Fitting a nanobody to the strands and loops of a Burkholderia DUF2188 protein

A binder at this site has to cover a chemically mixed surface. The target, a DUF2188 domain-containing protein from Burkholderia, presents strands bearing tyrosines, threonines and an arginine, bordered by loops with further charged groups. Burying such a surface means matching its rings and carbon atoms while still leaving partners for its polar groups.

Target sequence: MSKPIYRTRFTTQGGKYRVREFRSQKNAETHAKQLANEGAYGYVERTTATSHKVVSNWGRCAPETTAA

Starting nanobody: QVQLQESGGGLVQAGGSLRLSCAASGSSVSHYYVTWYRQAPGKQREWVATMFIPGFIHYASSVEGRFTLSRDNAKNTVYLQMNSLKPEDTAVYYCNLFDDYNEYWGQGTQVTVSS

Structure prediction before any mutation:
Amino acid sequence: MSKPIYRTRFTTQGGKYRVREFRSQKNAETHAKQLANEGAYGYVERTTATSHKVVSNWGRCAPETTAA
Amino acid sequence: QVQLQESGGGLVQAGGSLRLSCAASGSSVSHYYVTWYRQAPGKQREWVATMFIPGFIHYASSVEGRFTLSRDNAKNTVYLQMNSLKPEDTAVYYCNLFDDYNEYWGQGTQVTVSS
Repeated sequence: MSKPIYRTRFTTQGGKYRVREFRSQKNAETHAKQLANEGAYGYVERTTATSHKVVSNWGRCAPETTAA
Repeated sequence: QVQLQESGGGLVQAGGSLRLSCAASGSSVSHYYVTWYRQAPGKQREWVATMFIPGFIHYASSVEGRFTLSRDNAKNTVYLQMNSLKPEDTAVYYCNLFDDYNEYWGQGTQVTVSS
């Protein structure tokens, strides 16, 4: 069973896209909290060999309608 | 090999609205992060908004509350609804799609907002 990878994917206040990898969800979430305090927007995802899941998100934007 | 075509630009009076479209071919828009940029003559390109793949959106503060980014997967098209337009919104607007491996740009569509 492959170990999960956690990625914080975010845009800075100026709109620059960045990503950080972590091996633990706790570290990813701690980083995400710092990013939220700095005005960045984004989410944390968990990836394994068989799954890819958003585990948290933050920011001011509500999800928009996505047509099927 | 993704190709993007912007449309919907034009001339509009201040306070008016326009909807820009970014139609994609070669792959599904839902597989990419979507960004709109704009560039006015003599200025640096300015970030407008980003939609993350899961659908969360981040707007530049200058457009938040006035612009809405959305995605229609059936038409493979991304939209930027622009309301309460101001002369300072005048620019060529560019659609950008990217993932961890690739980045694609449209050719741009002109938006001109008159007083």

All structures and binding effects here come from computed models of the complex, and none is measured. Numbering runs sequentially along each chain, without an antibody scheme. Substitutions are always in the binder, and each design is built on and compared with the incumbent, the best design so far.

The first design makes F56L in CDR2, where the phenylalanine rests against target Tyr43, Val54, Asn57 and Pro63. The prediction for F56L: probably a far worse binder. The model cannot place the nanobody reliably. Leucine is still hydrophobic, so the ring's size and flat shape may be what matters.

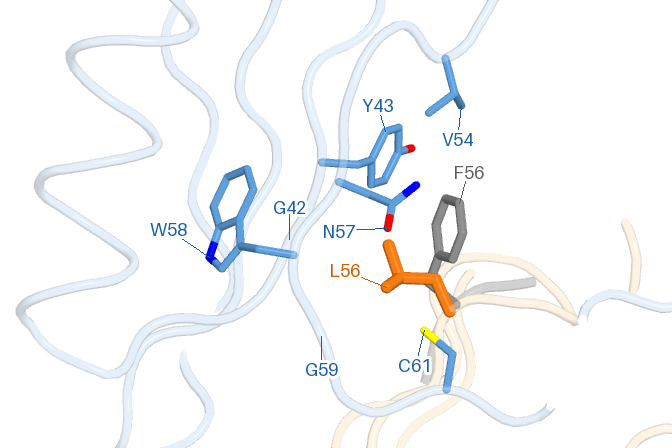
F56L near target Tyr43, Val54 and Asn57, with the old side chain gray, the new one orange and target residues blue. Here and below, any dashes link polar atoms that lie close in one sampled model; the description keeps to bonds found in a majority of the models.

F56N replaces the same ring with a small amide. As a result, much of the predicted affinity is lost. No dependable pose emerges, and asparagine presumably covers too little of this largely nonpolar patch.

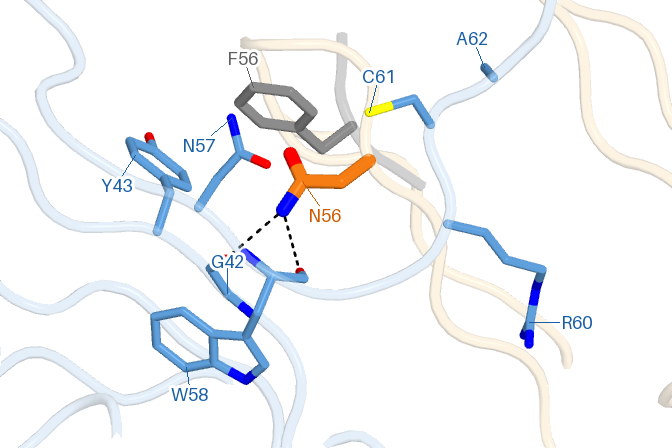
F56N near target Gly42, Tyr43 and Asn57.

Next, F56Q is paired with F52N. Binder Phe52, also in CDR2, lies across target Phe10, Thr11, Tyr41, Gly42 and Tyr43. If both substitutions were made, the model suggests, binding would be severely compromised. The binder's placement becomes uncertain. Two amides probably cannot replace so much aromatic surface, though their separate costs are unknown.

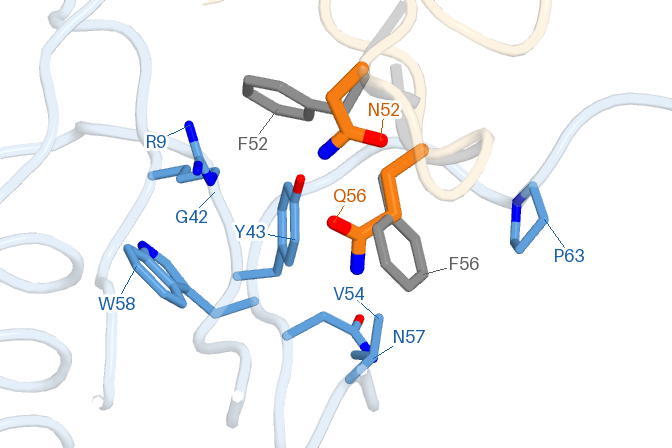
F52N and F56Q laid onto the earlier design's pose, near target Gly42, Tyr43, Val54 and Asn57.

I57M changes a CDR2 isoleucine that leans on Glu64 in a target loop. This substitution is expected to lower affinity sharply, and it yields no trustworthy complex. One lost contact hardly explains that, but a branched side chain may steady CDR2 better than flexible methionine does.

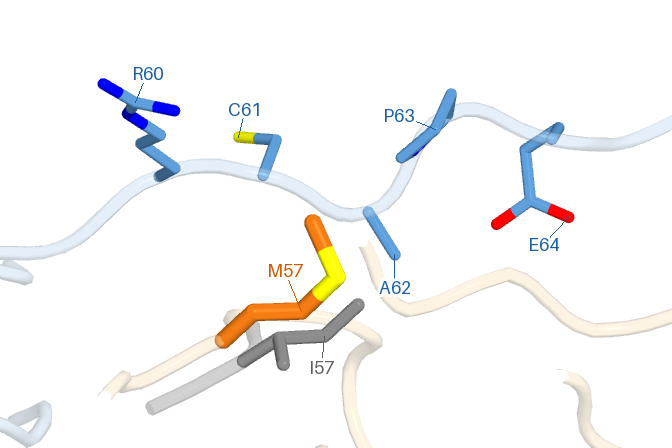
I57M beside target Ala62, Pro63 and Glu64.

Another design combines Y33H with G55N. Binder Tyr33, in CDR1, hydrogen bonds to target Arg9 and Tyr43 and sits against Tyr17, while Gly55 in CDR2 only grazes target Pro63 and Glu64. The forecast for the pair: probably a much weaker binder. With no settled pose, this design alone cannot say which substitution is responsible.

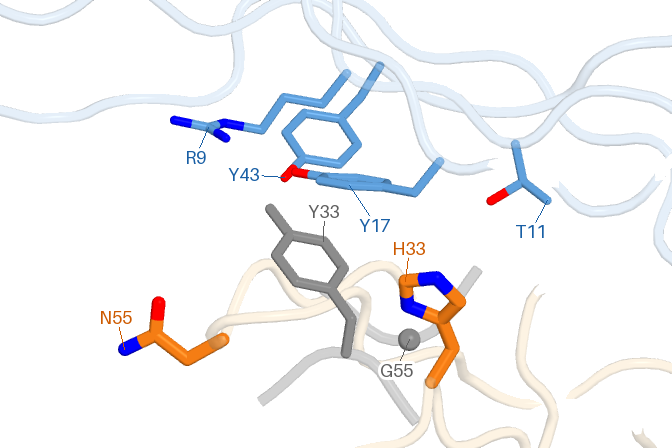
The Y33H and G55N design, with target Arg9, Tyr17 and Tyr43.

Y33I and F98W alter both binder rings that meet target Tyr17, the second being Phe98 in CDR3. As a result, predicted affinity falls steeply, and the binding mode is unresolved. Isoleucine cannot make the tyrosine's hydrogen bonds and tryptophan may be too bulky, so either could contribute.

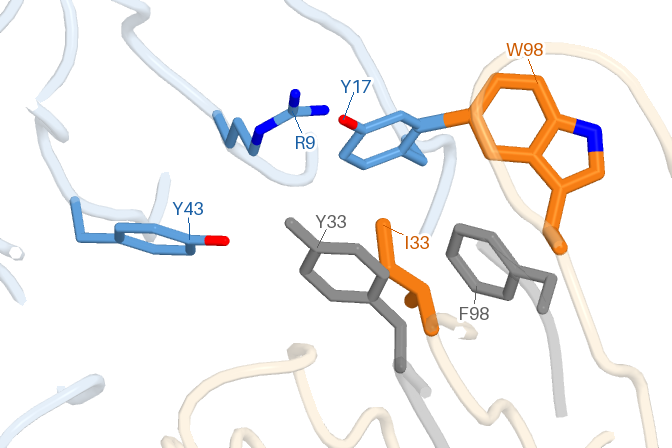
Y33I and F98W near target Arg9, Tyr17 and Tyr43.

H58R comes with F98Y, which adds a hydroxyl to the ring beside target Tyr17. Binder His58, in CDR2, hydrogen bonds to target Thr11 and nestles against it and Tyr41. With both substitutions, modelled binding would be badly compromised. No reliable pose is found. A long, charged arginine may fit poorly in the histidine's place, but the hydroxyl cannot be cleared of blame.

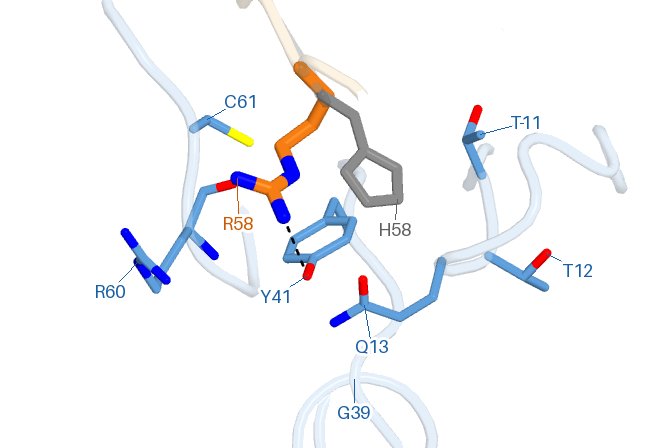
H58R near target Thr11 and Tyr41.

Y59D puts an acid in place of a CDR2 tyrosine with no lasting target contact. It is expected to leave affinity about where it was. Asp59 forms a salt bridge with target Arg60 and the pose shifts. Binder Gly55 and Ile57 gain backbone hydrogen bonds to target Ala62 and Arg60 respectively, and Ile57 also touches Ala62. However, the binder's framework Glu64 loses its own bridge to Arg60, so gains and losses may cancel. The starting design remains the incumbent.

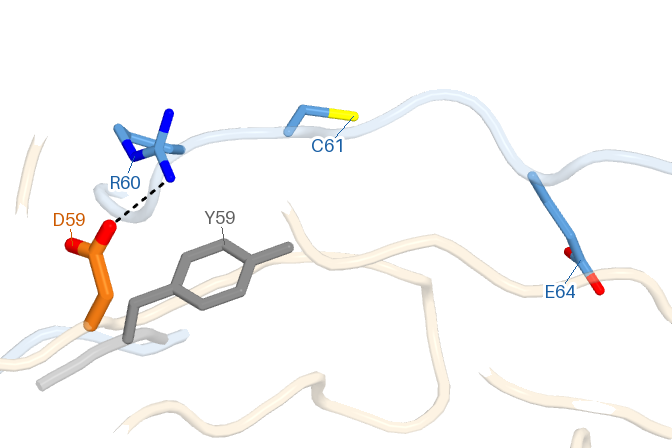
Y59D with target Arg60, Cys61 and Glu64.

F98H, on its own, changes the CDR3 ring lying against target Tyr17. The prediction: probably a worse binder. The model offers no firm placement, and a smaller, more polar ring plausibly makes a poorer partner for the tyrosine here.

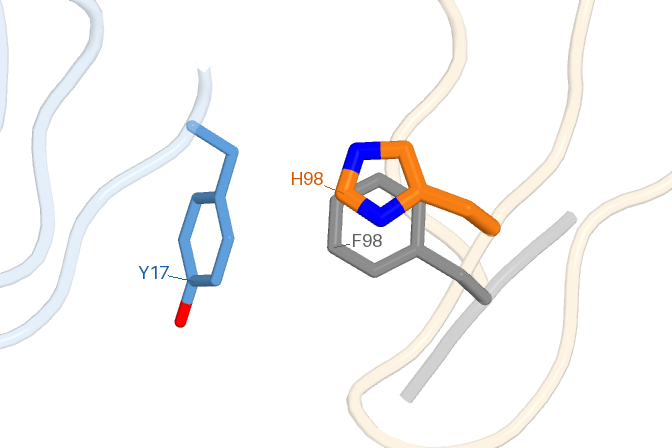
F98H beside target Tyr17.

Y33H is now made alone, replacing the tyrosine that reaches target Arg9, Tyr43 and Tyr17. As a result, predicted affinity is gained, and this design becomes the incumbent. His33 gives up both old hydrogen bonds but forms one with Tyr17 while still lying against it, and binder Ile57 gains contact with target Ala62. The compact polar ring seems to suit Tyr17 better. In hindsight, G55N is the likely liability in the earlier pair.

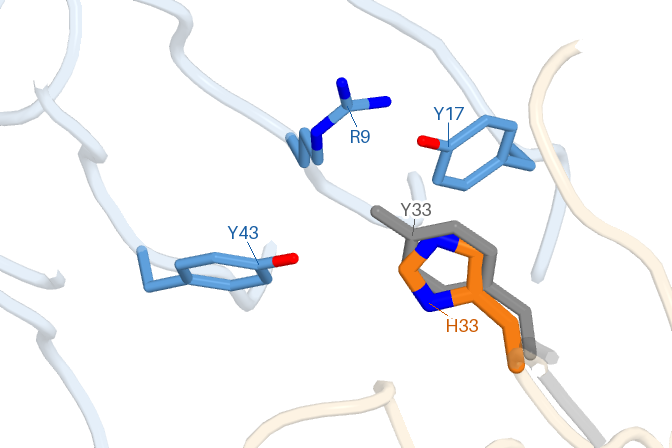
Y33H with target Arg9, Tyr17 and Tyr43.

F56N is revisited in this background, where Phe56 touches target Tyr43, Val54, Asn57 and Cys61. If it were made, predicted binding would be heavily compromised. This time there is a pose to inspect: Asn56 hydrogen bonds to the backbone of target Gly42 and Trp58, while binder His33 meets target Tyr43 and binder Glu64 settles against target Arg60. These additions apparently cannot repay the loss of the buried ring.

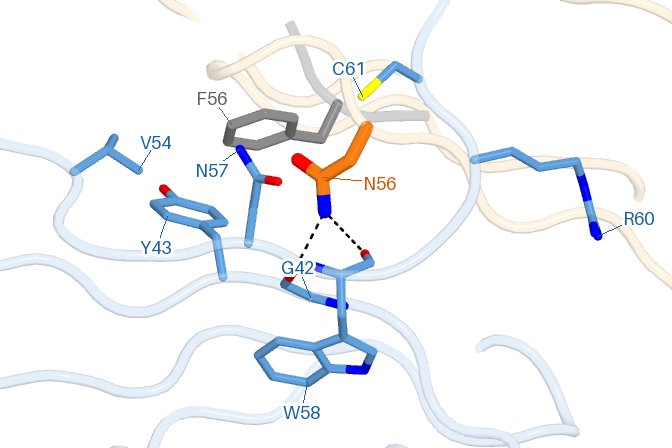
F56N with target Gly42, Tyr43, Val54 and Trp58.

V34T, in CDR1, is then combined with Y59D. Neither original residue keeps a steady hold on the target. Together they are expected to raise affinity, and both are carried forward in the new incumbent. Asp59 pairs with target Arg60, while Thr34 makes no persistent contact. The salt bridge is an attractive explanation, but Y59D was neutral before, so Thr34 or the His33 background may matter too.

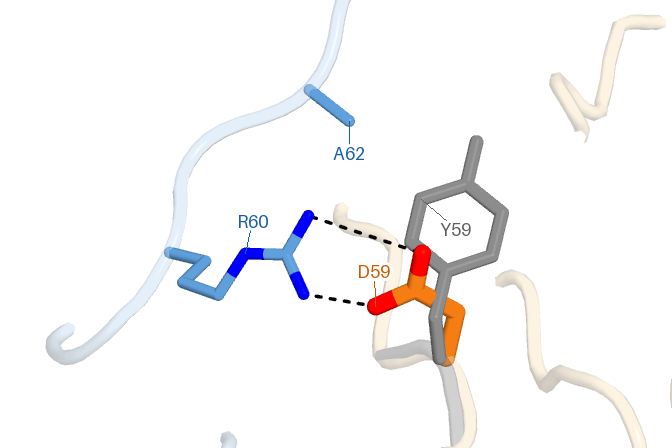
Y59D near target Arg60 and Ala62.

G55P and D59Y change the glycine that brushes target Ala62 and Glu64 and remove the acid paired with target Arg60. The forecast: probably a far worse binder. The complex has no convincing pose. Earlier incumbents tolerated Tyr59, which casts suspicion on proline restricting the CDR2 backbone, although the lost bridge may add to the cost.

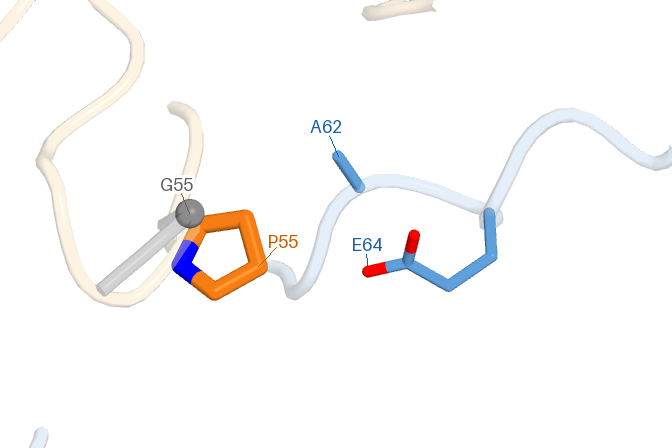
G55P near target Ala62 and Glu64.

H33Y replaces the histidine that hydrogen bonds to target Tyr17 and rests against it. As a result, affinity is predicted to drop. Tyrosine recovers its hydrogen bonds to target Arg9 and Tyr43 and still touches Tyr17, but no longer bonds to it. Which partner is engaged seems to matter more than having extra hydrogen bonds.

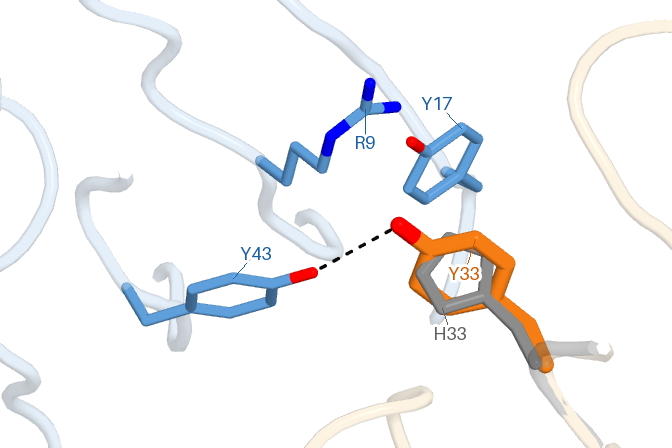
H33Y with target Arg9, Tyr17 and Tyr43.

G55Y puts a large ring where glycine skims target Ala62 and Glu64. If it were made, modelled binding would be severely compromised. The nanobody again has no well-defined position. Together with the asparagine and proline designs, this suggests that the spot has little room for a side chain, or needs a backbone shape that glycine adopts most easily.

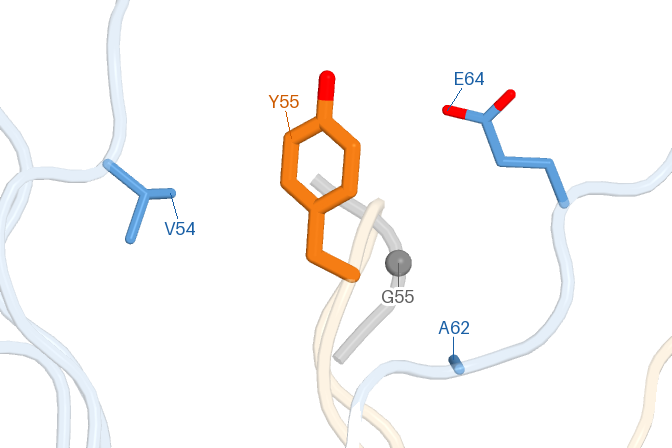
G55Y near target Val54, Ala62 and Glu64.

H33Y is also paired with N102T, changing the histidine bonded to target Tyr17 and a CDR3 asparagine with no regular target contact. The pair is expected to lower affinity. Tyr33 returns to target Arg9 and Tyr43, while Thr102 finds no steady partner. The outcome resembles that of H33Y alone, so N102T offers no evident rescue.

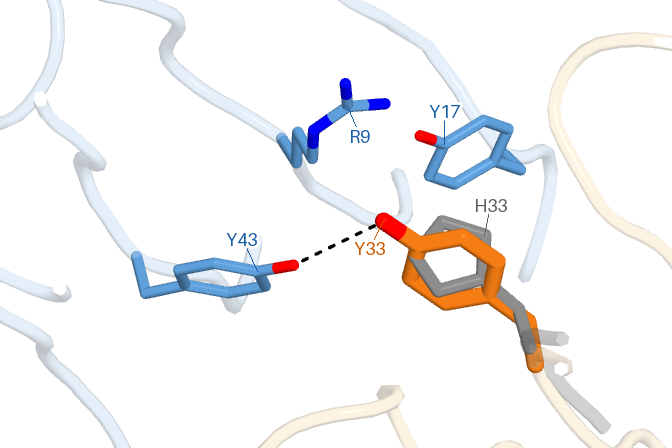
H33Y near target Arg9, Tyr17 and Tyr43 in the design that also carries N102T.

The best design overall carries Y33H, V34T and Y59D. It is predicted to bind far better than the starting nanobody, although its modelled interface is only moderately confident.

Final sequence: QVQLQESGGGLVQAGGSLRLSCAASGSSVSHYHTTWYRQAPGKQREWVATMFIPGFIHDASSVEGRFTLSRDNAKNTVYLQMNSLKPEDTAVYYCNLFDDYNEYWGQGTQVTVSS

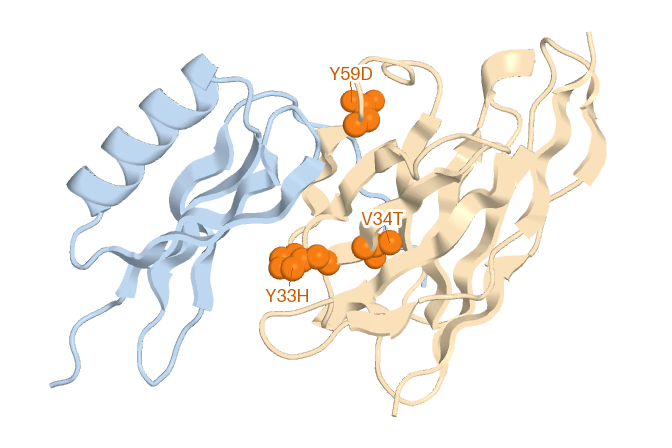
The whole final complex, with the target pale blue, the binder pale orange and side chains that differ from the start as orange spheres.

For this target, the predictions favor an aromatic core in CDR2. Binder Phe56 covers target Tyr43, Val54 and Asn57, and has the clearest support. Phe52 spans target Phe10, Thr11, Tyr17, Gly42 and Tyr43, and His58 bonds to Thr11, though neither was changed alone. Target Tyr17 is best served by histidine at binder position 33 and phenylalanine at 98. Acids meet the target's arginines, with binder Asp59 and Glu64 at Arg60 and Asp100 at Arg9, and the gain with Asp59 appears only alongside Thr34 and His33. Binder Trp47, Thr50 and Pro54 add contacts that remain untested.

The predictions also favor keeping glycine at binder position 55 and isoleucine at 57. They argue against shrinking the ring at 56, putting histidine at 98, or trading buried aromatic surface for additional hydrogen bonds.